Q: The target is a putative exported protein from Providencia.

Target sequence: MKIKKIILSAMLVSPTVFANTSANINVLGEIKPPTCLINGASQSDIIFSLPTISPKFLLKSSSYDLSKLEKVKKEITVICDAETYLTFKTSDAYASTGSSMSQYPYYFSLVSSKETEKSIGSILFSYTDIKVDSNKAYISAVLPSGNTNVMVLYKNALTGWSKSENDLASNAELFKVLKSGKVFAFSINNEATYIDSIDRLTASGIDLASEVNYQGEVVLTFNFGV

Starting binder: SKSEIFFKMFLLIQKMFHDILINNPSVNPDFTKLIDLLHSLGRKPTEENADKFEKQYDKMVKENRDKLDEDDIKELYDLLKEYMQ

Modelled complex:
């Protein structure tokens, strides 16, 4: 008579399931200035082609406003790879030649294509179709009188897309009123295009007996955040 | 809208400057003052700022009336009145 020893099997309860079941969530990012394309390019010259002038439209002792015949519109779209604030300055590539209107900060030079040191006239550009990320926006520029909404291009003024119309009463610095986004757009139009008188063109040595090709160049210099 | 009326005033003044300067395109500090007063009116559309702008405009018209289109002169006064409504 002997009692059978009960062999106690170890219970296979796994109380240690806490130890080696895990997953990682990796958070990856980058801090850099945005990369932006202007009309699909890293650098783009905006060609503003004006109609050919018949000598018959020129006046002997007065300027002629070509914009009464035709307005030309050019779209400018800046697409950035990250949300940013965008500013620019506008300059006249022919400022050294100038024009009869060059004392005003919103007139750009028109010059002879053959002889860029010879003035043909002046051009004033207006803004239309102003958008950030397809939403209506405004243009504001830093003028000597302070930051203000503008409807024309100003030479050498720090300019940007702003959130609201006529945010003038706040005296806010430009950077406080900027609208952020990825896609910044406007169109420019030749609101006024003054061609100098026959007397002025002849005195400058322009040969009106042959075809006169003329040009302007507006340089937009963008600043993409920091 | 007020922004459209403001822009019409700005462009009409630019036409007047062109008409005055067509034969003598020199710097004129009074024209700069007029544009500065227009922008000040845009910033704060008060009766005081409207009166300052109109006074400077009256001076420009008085000094240059023989070079200006009478319809343009009247149109600017009408635009200013409309802007202040």

A: All structures and binding outcomes here are predictions from modeled complexes, not measurements.

Q: Does H18->Y, in the binder's first helix, strengthen or weaken the complex?

A: Neither, as predicted, so the starting design remains the running best. H18 rests against the target's S63 and Y194. Tyrosine keeps both and also reaches M101, Y107 and S122. There seems to be room for a larger ring, though the extra contact brings no clear benefit.

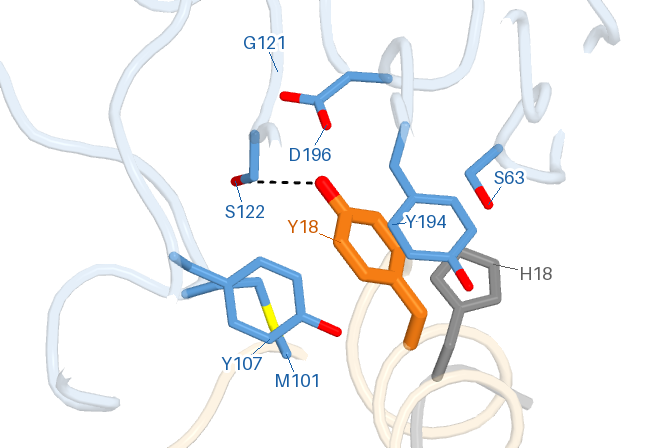
H18->Y, with the old side chain gray, the new one orange and target residues in blue, including S63, M101, Y107 and Y194. The close-ups each come from a single predicted structure, whose polar contacts are dashed; only those that persist from model to model count as bonds in the text.

Q: Judge P25->L, in the loop after that helix: does binding drop?

A: No, predicted binding climbs sharply, and this becomes the running best. Proline only grazes the target's S100, Q103 and R200, and leucine makes no lasting contact. Elsewhere, the binder's Q14 and H18 now meet target Y107 and its D19 meets S62, while its I22 leaves S63. Removing a rigid proline may let the helix settle better.

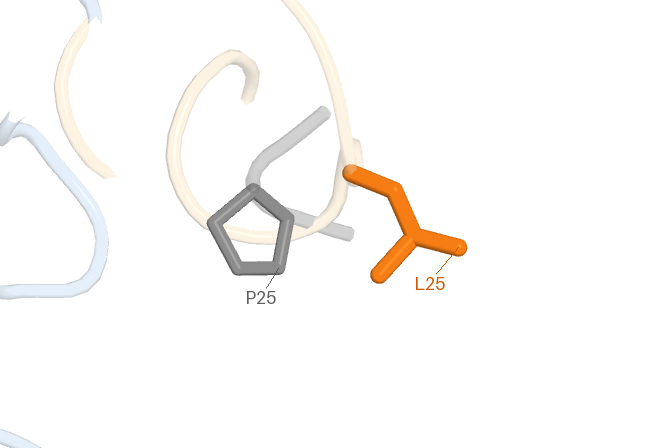
P25->L, with the old binder laid onto the new pose and no target residue close enough to draw.

Q: Is I22->V, late in the first helix, a gain or a loss?

A: Seemingly a wash in the model, so I22 stays. Valine touches the same target residues, S100, M101 and R200, suggesting that a slightly smaller branched side chain suffices. The hydrogen bond from binder Q14 to target Y106 disappears without evident cost.

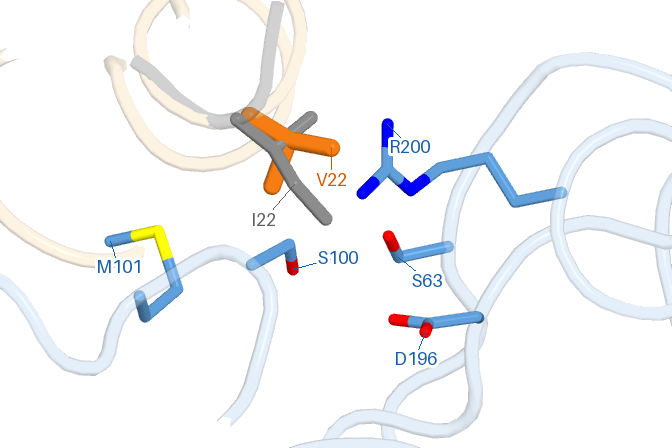
I22->V beside target S100, M101 and R200.

Q: Weaker or stronger: the binder with D19->K in the first helix?

A: Weaker, by prediction, and the swap is dropped. Aspartate lies against target S62 and hydrogen-bonds to S63, including its backbone. Lysine holds no stable contact, and the binder's L21 and I22 lose some packing, though its F10 and F17 gain some. A short hydrogen-bond acceptor probably suits this serine loop better than a long, positive side chain.

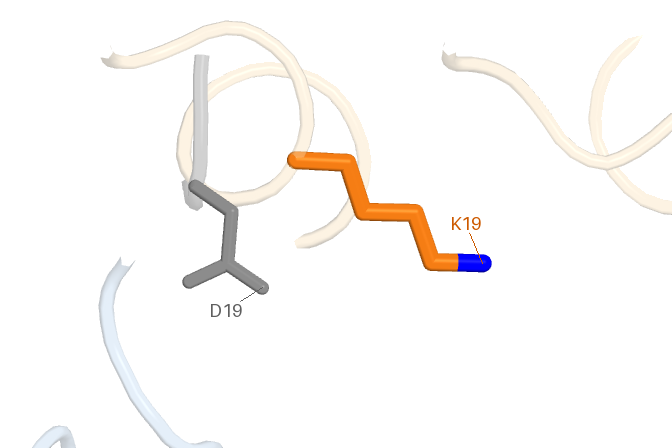
D19->K, with the old binder laid onto the new pose and no target residue near enough to show.

Q: Does N23->D, at the end of that helix, strengthen or weaken the complex?

A: It is predicted to do neither, so N23 stays. Asparagine just brushes target R200, and aspartate forms no lasting salt bridge despite the complementary charge. Binder Q14 again loses its hydrogen bond to target Y106.

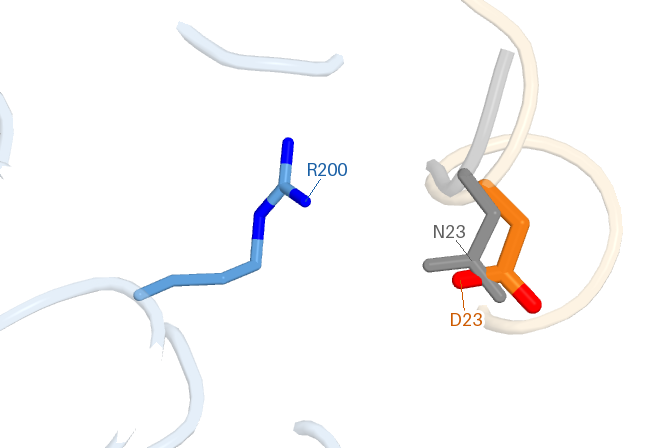
N23->D near target R200.

Q: Judge G42->M, in the second helix: does binding fall?

A: Yes, predicted binding falls steeply, so glycine stays. Glycine sits at the fringe of target N166, whereas methionine presses against N149 and the binder shifts. Despite new contacts elsewhere, binder Q14 and H18 lose target Y107, and H18 also loses M101. The added bulk may push the binder out of its better position.

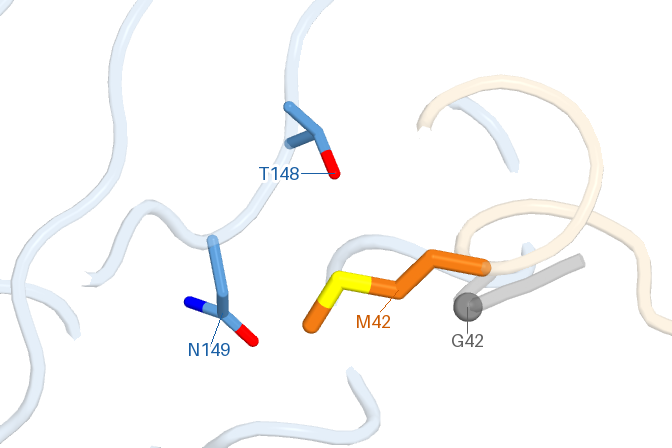
G42->M beside target T148 and N149.

Q: Is L21->M, in the first helix, a gain or a loss?

A: A large predicted loss, so it is discarded. Leucine nestles against the target's M101 and Y104, and methionine holds neither. The binder's H18 and D19 also lose packing, although a few contacts form elsewhere. Both side chains are hydrophobic, so leucine's branched shape is probably what matters.

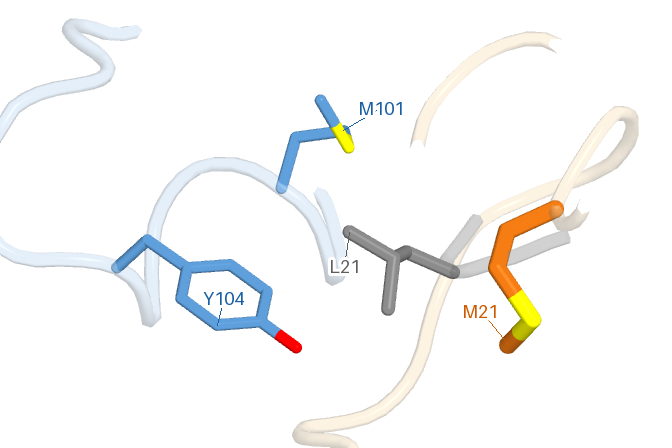
L21->M beside target M101 and Y104.

Q: Weaker or stronger: the binder with H18->L?

A: Much weaker in the model, so histidine stays. In the running best it contacts target M101, Y107 and Y194, while leucine keeps only Y194. The binder shifts, and its Q14 loses a hydrogen bond to Y106 and its packing with Y107. Since tyrosine is tolerated in the starting design, this site appears to prefer a flat ring.

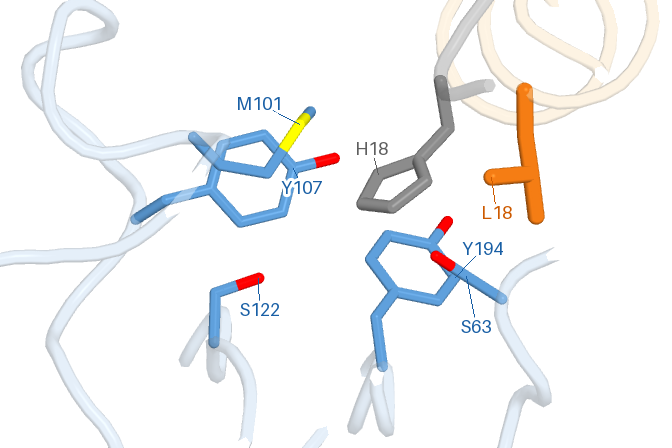
H18->L among target M101, Y107 and Y194.

Q: Does F31->V, in the second helix, strengthen or weaken the complex?

A: It is predicted to weaken it greatly and is not kept. Phenylalanine leans on target Y104, a contact valine fails to maintain, and binder F7 also loses target E191. Valine is probably too short to replace the ring.

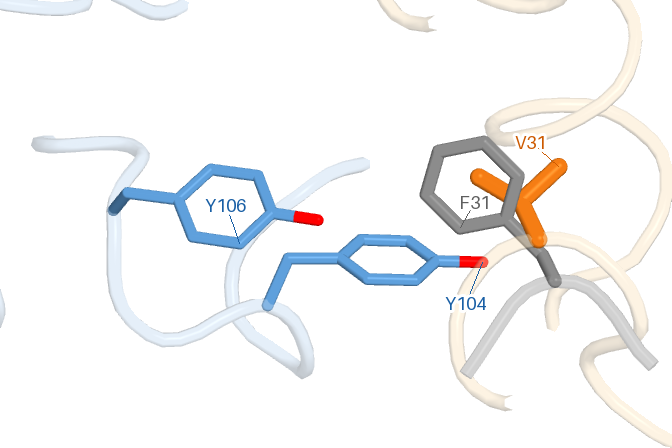
F31->V near target Y104 and Y106.

Q: Judge Q14->N, midway along the first helix: does binding drop?

A: No, predicted binding climbs, and the running best now carries both P25->L and Q14->N. Asparagine retains glutamine's hydrogen bonds to target Y106 and Y107 but lies against only Y106. The contacts alone don't explain the gain, though a shorter amide may give up less flexibility to make the same bonds.

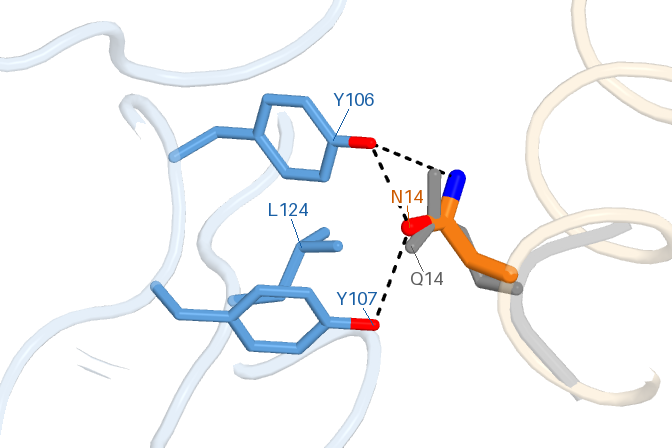
Q14->N beside target Y106, Y107 and L124.

Q: Is R65->K, in the third helix, a gain or a loss?

A: Seemingly neither in the model, so R65 stays. Neither side chain engages the target, and the positive charge is preserved.

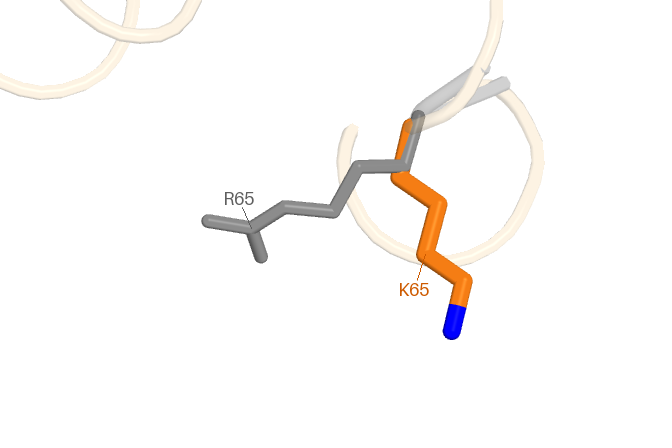
R65->K, with no target residue close enough to draw.

Q: Weaker or stronger: the binder with R43->A in the second helix?

A: Neither, by prediction, and the running best is unchanged. Arginine's hydrogen bond to the backbone of target S145 goes. Alanine touches L168 instead, and binder N24 gains a backbone hydrogen bond to target S100. The arginine's bond seems dispensable, or is offset by these additions.

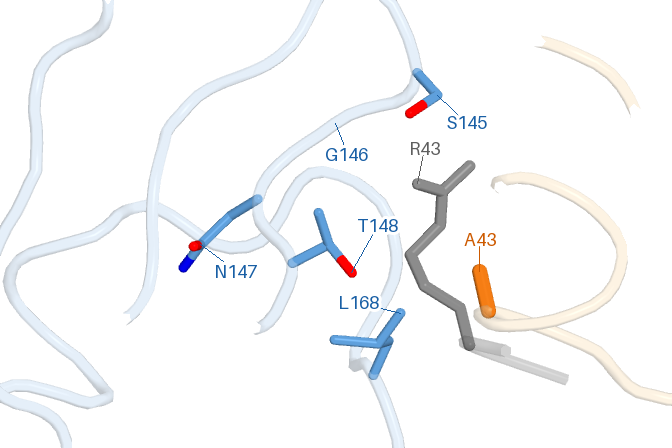
R43->A near target S145, G146 and L168.

Q: Does D36->E, also in the second helix, strengthen or weaken the complex?

A: Predicted binding holds level, so D36 stays. Aspartate rests on target S145, while the longer glutamate merely skims it. That contact probably contributes little.

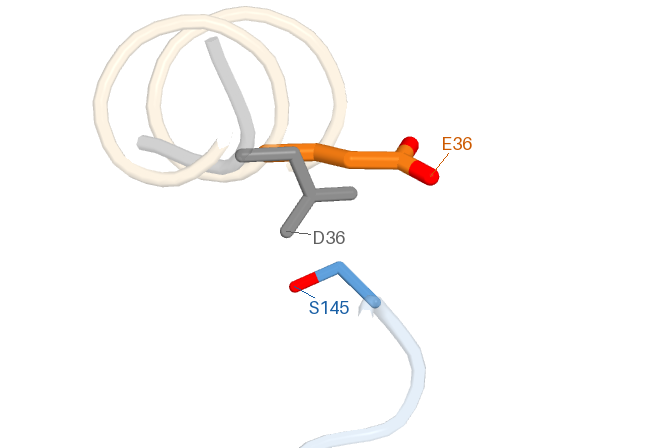
D36->E beside target S145.

Q: Judge F7->G, early in the first helix: does binding drop?

A: Yes, it is predicted to drop, so F7 stays. The ring covers S126, M151, V152 and E191 on the target, whereas glycine scarcely reaches M151. Binder N14 also loses its hydrogen bond to target Y107. Lost packing is the likely cause, and glycine may loosen the helix too.

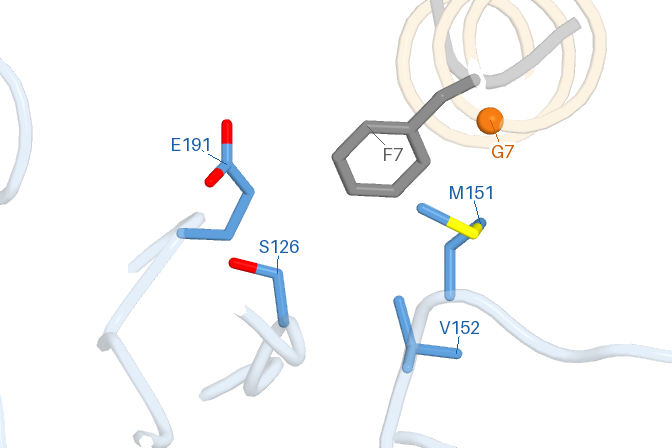
F7->G among target S126, M151, V152 and E191.

Q: Is F10->E, a turn further along, a gain or a loss?

A: A heavy predicted loss, and it is not carried forward. Phenylalanine sits against target Y106 and V152. Glutamate finds no stable partner, and the binder adopts a different pose. A charged group is probably a poor match for this hydrophobic patch.

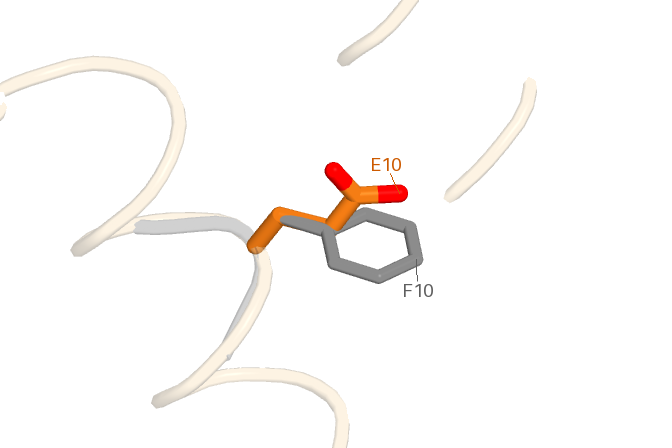
F10->E, with the old binder laid onto the new pose and no target residue within drawing range.

Q: Weaker or stronger: the binder with N28->S, in the loop before the second helix?

A: Neither, in the model, so N28 stays. Both residues make a backbone hydrogen bond to target Y104, which may be why the side chain matters little. Binder R43 also picks up a contact with target L168.

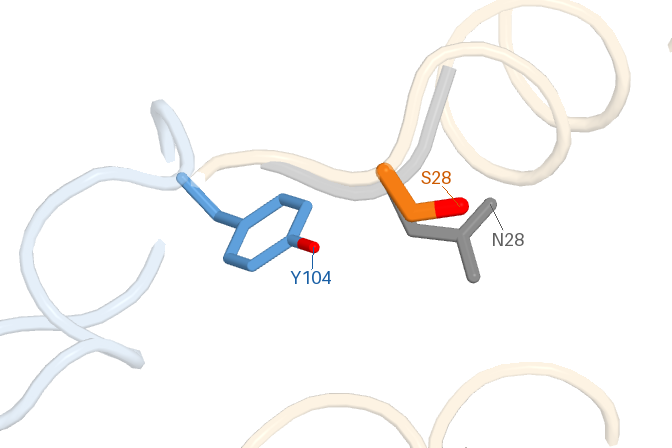
N28->S beside target Y104.

Q: Does F31->K strengthen or weaken the complex?

A: It is predicted to weaken it greatly, so F31 stays. Phenylalanine lies against target Y104, but the lysine variant cannot be placed reliably, leaving its contacts uncertain. Together with the valine result, this suggests a need for a large hydrophobic ring.

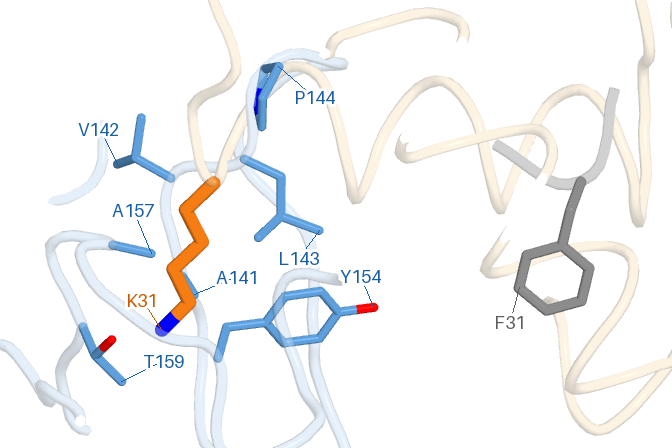
F31->K, with the variant laid onto the earlier design's pose, near target L143, P144 and Y154.

Q: Which design is best overall?

A: The one with P25->L and Q14->N. It is predicted to bind far better than the start, and its interface is modeled with confidence.

Final binder: SKSEIFFKMFLLINKMFHDILINNLSVNPDFTKLIDLLHSLGRKPTEENADKFEKQYDKMVKENRDKLDEDDIKELYDLLKEYMQ

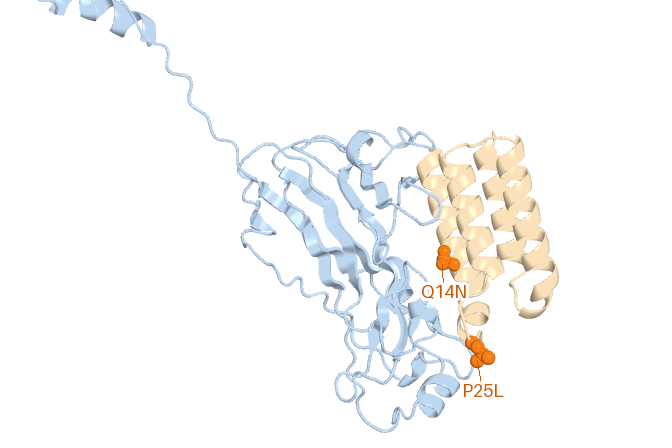
The whole final complex, with the target pale blue, the binder pale orange and the changed side chains as orange spheres.

Q: What does this target want from a binder?

A: The predictions favor a first helix with hydrophobic rings at F7 and F10, covering the target's M151, V152 and Y106. They favor a short amide at binder position 14, bonding to target Y106 and Y107, and a ring at 18, against M101, Y107 and Y194. Binder D19 suits the target's S62 and S63 loop, while the binder's branched L21 and aromatic F31 both rest on target Y104. Leucine is preferred to proline at binder position 25, apparently through an indirect effect.

Binder positions 22, 23, 28, 36, 43 and 65 tolerate the swaps tried, without predicted gain. The predictions argue against glycine at 7, glutamate at 10, leucine at 18, lysine at 19, methionine at 21, valine or lysine at 31, and methionine's bulk at 42.